Minibinder edits against a Rhodobacterales Tox-MPTase3 domain-containing protein

Target sequence: MEFGYNMKKDYPRCTTFLQGDLPTMVYDQKAFEAFKKHGEMSDELAKKTLRIGAPPTIRPAFLKEAHGKYYGAGSPKLKDTIFLSTELLAWYEFCEENRNDVLLRKYMLIKTMHEMVHWGDEQDGVDQAPEEGEEFEKEACGYYLFFYRAWAERTEREFRRRFPRAVK

Starting binder sequence: NFDKDMLISNLQSILKSGEKEREKKVAKQVDSYKDSAKTDPDKKLIKDVLKRVKKIKDEKEAEKEIRKLIKELKQ

In silico complex, binder last:
Amino acid sequence: MEFGYNMKKDYPRCTTFLQGDLPTMVYDQKAFEAFKKHGEMSDELAKKTLRIGAPPTIRPAFLKEAHGKYYGAGSPKLKDTIFLSTELLAWYEFCEENRNDVLLRKYMLIKTMHEMVHWGDEQDGVDQAPEEGEEFEKEACGYYLFFYRAWAERTEREFRRRFPRAVK
Amino acid sequence: NFDKDMLISNLQSILKSGEKEREKKVAKQVDSYKDSAKTDPDKKLIKDVLKRVKKIKDEKEAEKEIRKLIKELKQ
Repeated sequence: MEFGYNMKKDYPRCTTFLQGDLPTMVYDQKAFEAFKKHGEMSDELAKKTLRIGAPPTIRPAFLKEAHGKYYGAGSPKLKDTIFLSTELLAWYEFCEENRNDVLLRKYMLIKTMHEMVHWGDEQDGVDQAPEEGEEFEKEACGYYLFFYRAWAERTEREFRRRFPRAVK
Repeated sequence: NFDKDMLISNLQSILKSGEKEREKKVAKQVDSYKDSAKTDPDKKLIKDVLKRVKKIKDEKEAEKEIRKLIKELKQ
């Protein structure tokens, strides 16, 4: 993996977390085997993609109804780019309680790998079935992970004040 | 193996989120545990909970039923 300029600049804690923890997913046997299977990756490629210094490049984007996206070879300049939602990234940056949330940390790892699965499947520019990412998640975890923000009026106001473009 | 504590934690997250269409999200969440339920008691639990959450018709019912479900899972 690599990190885009805005990922490193605007989401430094997310960047540090993913850089440090994605390589450890090779030791999660269920997740790593599902990753290789659904991403159609050799052991070597799968390990390489989970370490800093190789494609894909992770970038932030506003995503209306998703928290990860891969656009595929239909966008040649983006063929080696995966996106994570600004809402997800900003929520992780927001406070220490969020950064210590086991479900949020797992969601960030699994969602990043989900988009890497779509990237790995894109061998000849043909769109892959959208369910490959969902099948990866079920096989890796035994359940779906959803991103949720805890709702409290004061917290929501402060979050939107600090990250005004993350949710829009 | 089926992780009941994780199911409870995920249901609590759905409840606290204030998101729309929670009735659909809870059904998808419970359904996703089917393959991890290996023992007959766990299979029965997931089957019974799934039938129950699929009957939830709207957001107003969803909040009430999810709270009740969490309470019953904790015993």

The site on the target comprised a loop rich in aromatic residues (Y143, Y144, L145, F146, F147, Y148, W151), a helical patch (V102, L103, K106) and the charged residues E65, E134 and K138. Every structure and binding effect described here was predicted by computation, not measured.

The 75-residue starting binder could not be placed reliably on the target. It served as the first reference, meaning the best design so far, from which each mutant was made and against which it was judged. All edits were in the binder.

1. F2->E in helix 1 and S36->A in helix 2 gave a predicted loss. The first traded an aromatic ring for a negative charge, and the second removed a hydroxyl. Neither the mutant nor the reference had a dependable bound structure, so contacts could not explain the difference. The starting design remained the reference.

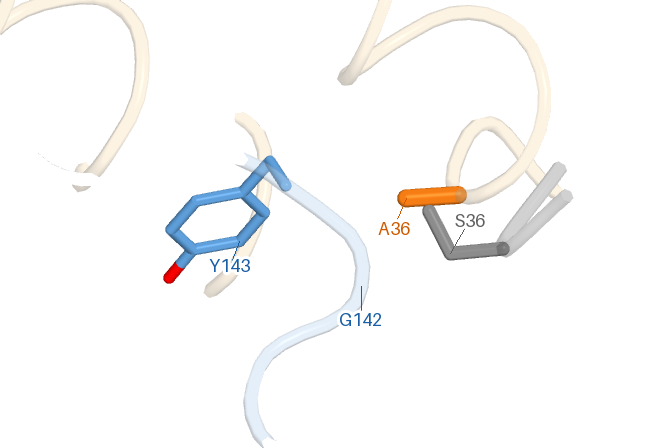
S36->A is shown near target G142 and Y143, with the old side chain in gray, the new one in orange and target residues in blue. Only one of the repeated predictions is pictured each time, with dashes for its possible hydrogen bonds; only those that persist from model to model count as bonds in the text.

2. I14->T in helix 1 and K25->M in helix 2 gave a large predicted gain. A defined complex emerged, with binder M25 resting against target Y148 and binder T14 just grazing the same residue. Methionine's flexible, nonpolar side chain suits an aromatic surface, but the edits came together and neither could be credited alone. Both were carried forward in the new reference.

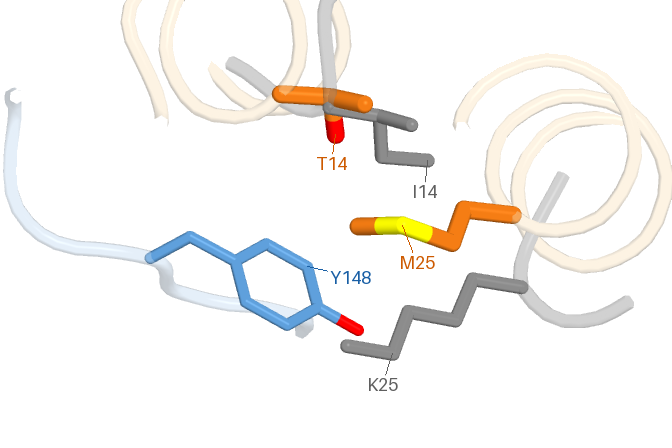
K25->M and I14->T are shown with target Y148.

3. With K16->H in helix 1 and M25->K, predicted affinity fell sharply. In the reference, binder K16 lay against target A150 and shared a backbone-to-backbone hydrogen bond with target W151, while binder M25 met target Y148. The mutant had no reliable placement. Histidine retains the backbone groups for that bond, so any cost at position 16 presumably arose from the side chain. The reference stayed.

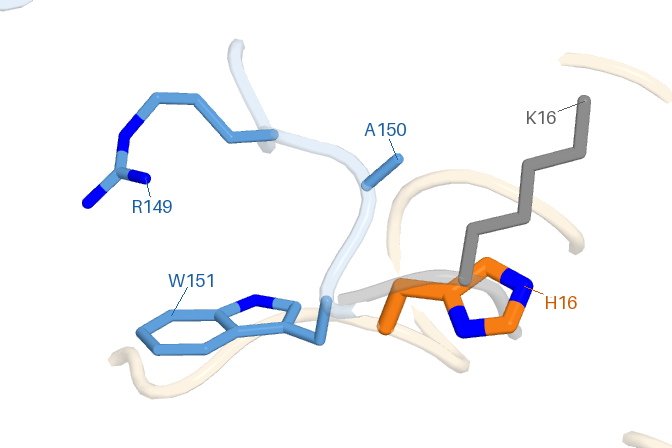
K16->H is shown beside target R149, A150 and W151.

4. The mutant carrying Q29->I and Y33->M, both in helix 2, was predicted to bind far more weakly. Binder Q29 had leaned on target F146, and binder Y33 on target Y143, but the mutant's position was uncertain. Both replacements were hydrophobic, which suggested that nonpolar character alone was not enough to suit these rings. Neither was kept.

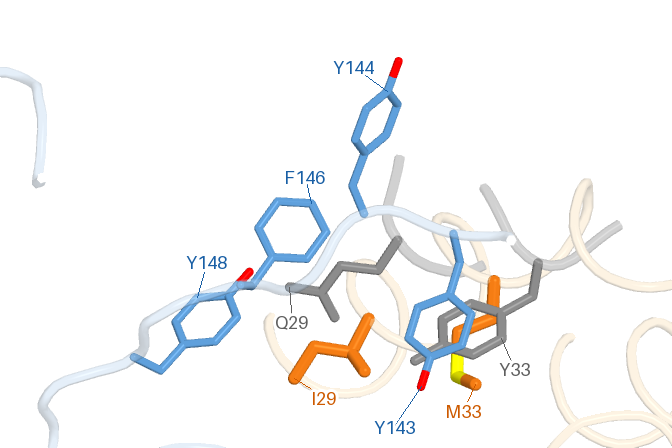
Q29->I and Y33->M are shown with target Y143, Y144, F146 and Y148.

5. E19->G and Y33->H, both in helix 2, produced a large predicted loss. Binder E19 had contacted target Y148 and binder Y33 target Y143, and no clear binding mode remained. Glycine removes the side chain and tends to loosen a helix, while histidine offers a smaller, more polar ring than tyrosine. Either could have contributed, and both were dropped.

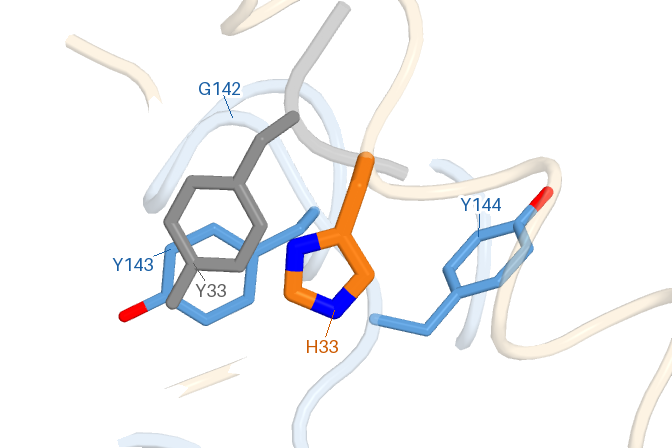
Y33->H is shown next to target G142, Y143 and Y144.

6. Predicted affinity fell steeply with Q29->N and S32->T in helix 2. Binder S32 had nestled against target Y144, hydrogen bonding to that residue's backbone and, through its own backbone, to target K138. The mutant could not be positioned with confidence. Threonine's extra methyl may have crowded this close approach, or the shorter asparagine may have failed to reach target F146. The reference was unchanged.

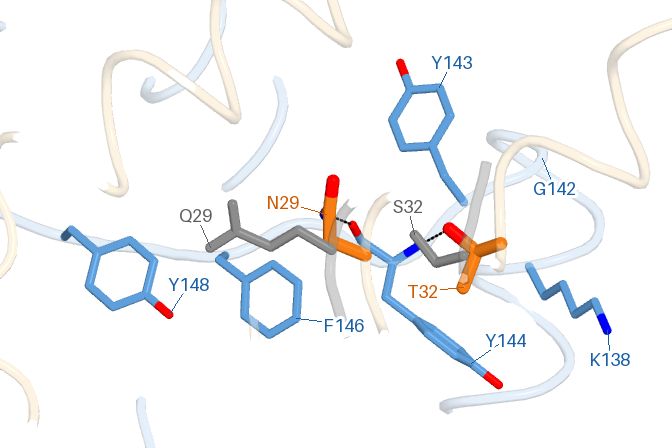
S32->T and Q29->N are shown with target residues including K138, Y144 and F146.

7. M6->Q and T14->I, both in helix 1, led to a large predicted loss. Binder M6 had sat among target L103, Y143 and L145, bridging the helical patch and the loop, whereas binder T14 only brushed target Y148. The complex became ill defined. A polar amide would plausibly suit the nonpolar surroundings of position 6 poorly, though the reversion at 14 could also have mattered. Both edits were discarded.

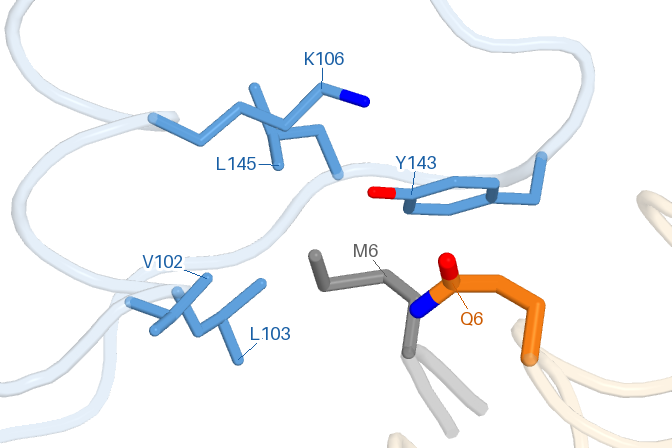
M6->Q is shown among target V102, L103, K106, Y143 and L145.

8. With E19->Y and K28->E in helix 2, the binder was predicted to bind much more weakly. Binder E19 had touched target Y148 and binder K28 had lain along target F146; the mutant had no settled orientation. Reversing the charge at 28 may have been unfavorable at a site containing target E134, but that effect was not separated from the added bulk at 19. The reference held.

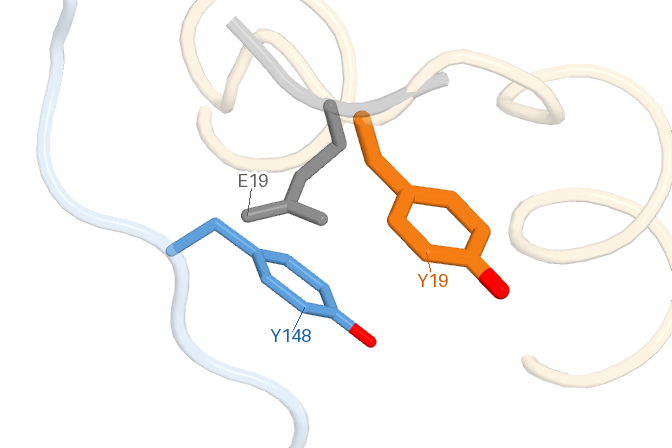
E19->Y is shown by target Y148, with the mutant overlaid on the reference pose.

9. A large predicted loss followed G18->K, in the loop after helix 1, and M25->K. Binder G18 had made glancing contact with target W151, and binder M25 had met target Y148. No trustworthy complex was obtained. Glycine permits backbone turns that other residues strain to adopt, so lysine may have disturbed the loop, although its share of the loss was unknown. This mutant was set aside.

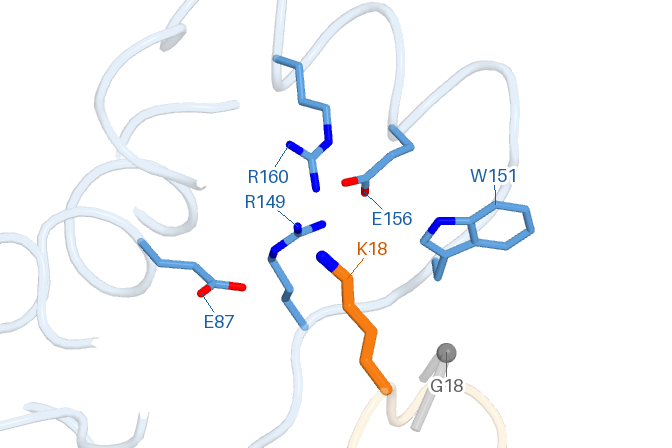
G18->K is superposed on the reference pose near target E87, R149, W151, E156 and R160.

10. N10->H in helix 1 and Q29->L lowered predicted affinity greatly. Binder N10 had hydrogen bonded to the backbone of target F146, the residue on which binder Q29 rested. The mutant's placement was unresolved. Bonds to a backbone demand precise reach and direction, which histidine may not have matched, and branched leucine may have fitted the ring differently from glutamine. Neither edit went forward.

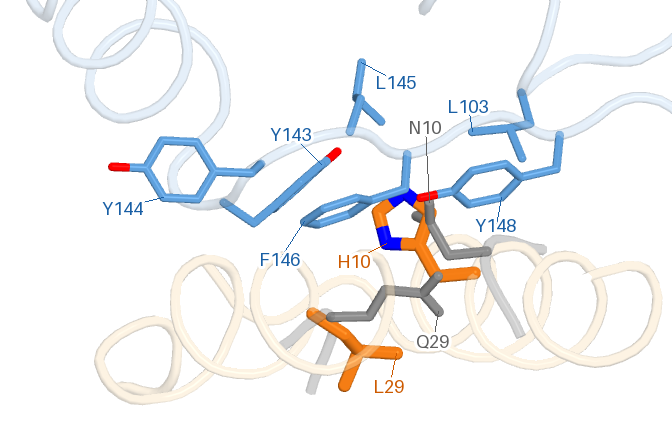
N10->H and Q29->L are overlaid on the reference pose with target residues including Y144, L145 and F146.

11. The mutant with N1->W, at the binder's N terminus, and E19->L was predicted to bind far more weakly. Binder N1 had no consistent target contact, and binder E19 had lain against target Y148. The mutant lacked a reliable bound structure. Leucine could in principle also rest on a tyrosine, so the contacts did not explain the result. The reference stayed.

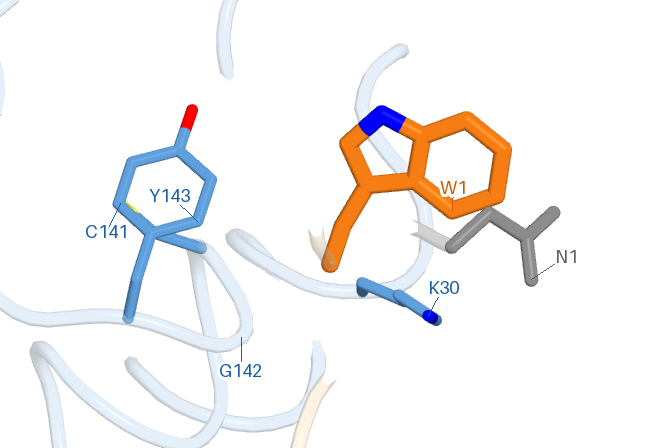
N1->W is laid onto the reference pose near target K30, C141, G142 and Y143.

12. E19->W together with S32->W gave a large predicted loss. Binder E19 had met target Y148, and binder S32 had sat close to the backbone of target Y144. No convincing arrangement replaced these contacts. Tryptophan was probably too bulky for position 32, in line with the threonine mutant, though the second tryptophan confounded that reading. Both were rejected.

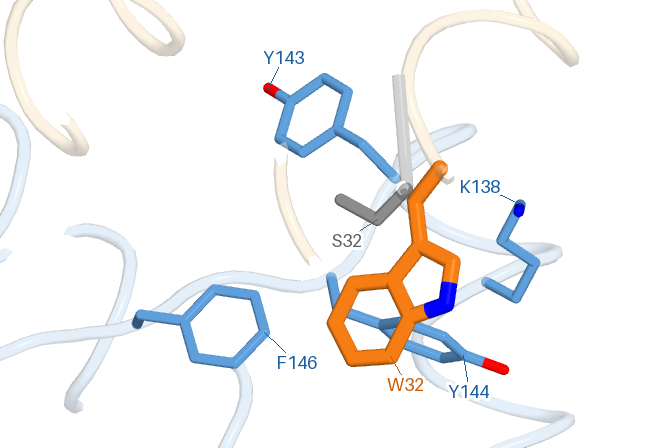
S32->W is superposed on the reference pose beside target K138, Y143, Y144 and F146.

13. Predicted affinity dropped sharply with D3->P and M6->F in helix 1. Binder D3 had both touched and hydrogen bonded to target Y143, which also bordered binder M6. The mutant had no dependable placement. Proline lacks aspartate's carboxylate and constrains the backbone, while rigid phenylalanine may not have fitted among target L103, Y143 and L145 as flexible methionine did. The reference was retained.

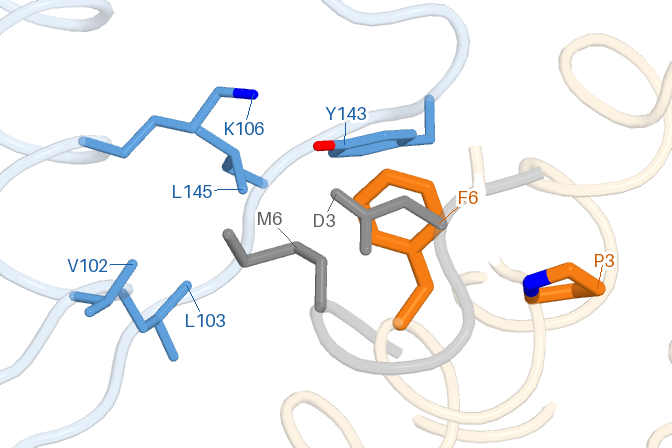
M6->F and D3->P are overlaid on the reference pose with target V102, L103, K106, Y143 and L145.

14. S13->Y in helix 1 and Y33->A resulted in a large predicted loss. Binder S13 had hydrogen bonded to the backbone of target Y148, and binder Y33 had contacted target Y143. The binding mode became uncertain. Tyrosine holds its hydroxyl much farther out than serine, and alanine has no ring, so either interaction could have failed. Neither edit was kept.

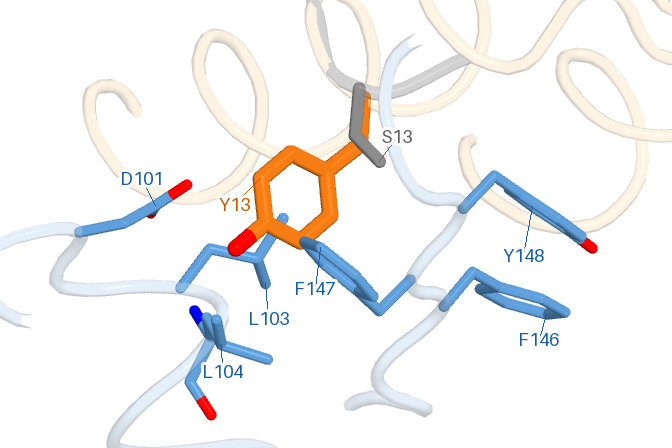
S13->Y is laid onto the reference pose with target residues including L103, F146, F147 and Y148.

15. With G18->K and Y33->F, binding was predicted to be much weaker. Binder G18 had skimmed target W151 and binder Y33 had abutted target Y143, but the mutant could not be located reliably. Phenylalanine preserves the ring, so the missing hydroxyl, the loss of the loop glycine, or both may have been responsible. The reference did not change.

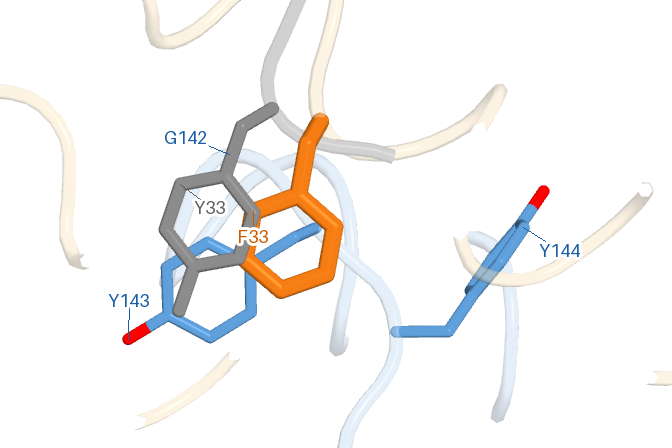
Y33->F is shown with target G142, Y143 and Y144.

16. With M25->K and K47->L, the latter in helix 3, predicted affinity rose greatly. The binder shifted on the target, and its K25 lay against target F146 where M25 had met target Y148. Binder F2 gained contact with target V102, L103 and K106. In exchange, binder S9 left target L103, binder K16 left target A150, and binder S13 lost its hydrogen bond to the backbone of target Y148. Position 47 had no consistent target contact before or after. Because M25->K had also appeared in mutants 3 and 9, both predicted losses, K47->L may have helped indirectly, perhaps through the packing of the helices. Those mutants carried other edits, however, and neither change was tested alone. This mutant became the reference.

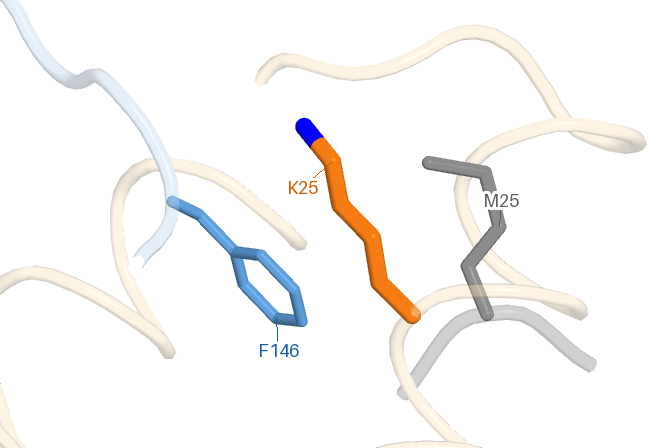
M25->K is shown with target F146, with the previous binder laid onto the new pose.

17. D5->I in helix 1 and Y33->H brought a large predicted loss. Binder I5 contacted target L103 as D5 had, and binder H33 met target Y143 as Y33 had, so the contacts did not account for the outcome. Histidine may have been a poorer partner for the target ring, consistent with mutant 5, but its effect was not isolated. Both edits were dropped.

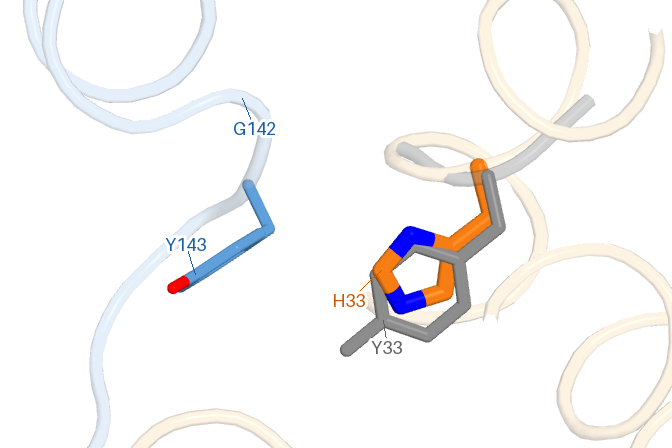
Y33->H is shown beside target G142 and Y143.

18. The mutant bearing S13->Y and S32->K was predicted to bind far more weakly. In the reference, binder S13 hydrogen bonded to the backbone of target F147 and touched target Y148, while binder S32 sat against target Y143 and Y144. The mutant had no well-defined complex. Both larger side chains may have crowded the target loop, and lysine may also have been repelled by target K138. Neither was adopted.

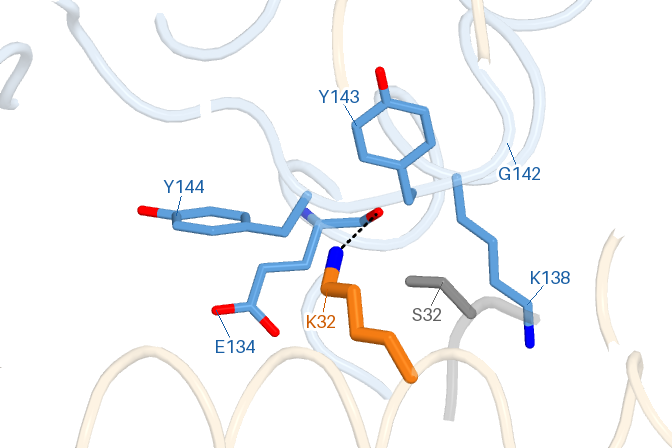
S32->K is shown with target E134, K138, G142, Y143 and Y144.

The best design overall was mutant 16, predicted to bind far more tightly than the start and modelled with a confident interface. Since position 25 had returned to lysine, it differed from the start only by I14->T and K47->L.

Final binder sequence: NFDKDMLISNLQSTLKSGEKEREKKVAKQVDSYKDSAKTDPDKKLILDVLKRVKKIKDEKEAEKEIRKLIKELKQ

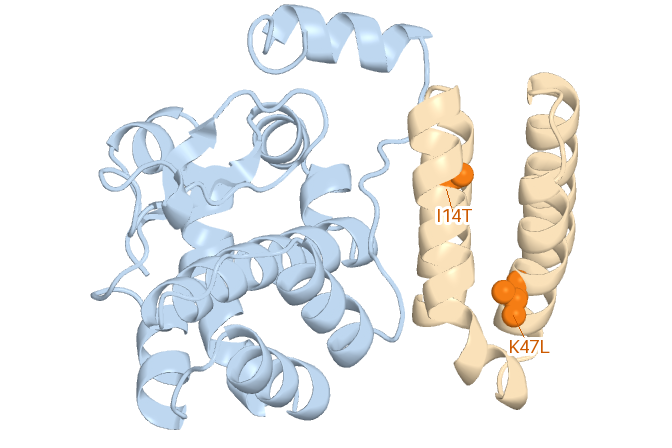
The whole final complex is shown with the target in pale blue, the binder in pale orange and the side chains that differ from the start as orange spheres.

The predictions favored a binder that laid two helices along the target's aromatic loop. On helix 1, they favored nonpolar side chains at binder F2 and M6, covering target L103 and K106, with M6 also reaching target Y143 and L145. Binder D5 and L7 added contact with target L103 and Y143, respectively. Short polar side chains supplied hydrogen bonds: binder D3 to target Y143, binder N10 to the backbone of target Y144 and F146, and binder S13 to the backbone of target F147. The longer binder Q12 and K16 rested on target Y148.

On helix 2, the favored design set the long side chains of binder K25, K28 and Q29 against target F146, a small serine at 32 against target Y143 and Y144, and a tyrosine at 33 against target Y143. Salt bridges joined binder K28 to target E134 and binder D31 to target K138. Binder E21 lay near the like-charged target E65, a possible liability that went untested. The retained T14 and L47 were not among the final contacts, which suggested that residues outside the interface also shaped predicted binding.

The predictions disfavored mutants that enlarged binder S13 or S32, reversed the charge of K28, or replaced M6, N10, G18, E19, Q29 or Y33, even when the replacement was similar or more hydrophobic. Because edits always came in pairs, these cautions were best supported at binder positions 19, 29, 32 and 33, where several different replacements each accompanied a large predicted loss.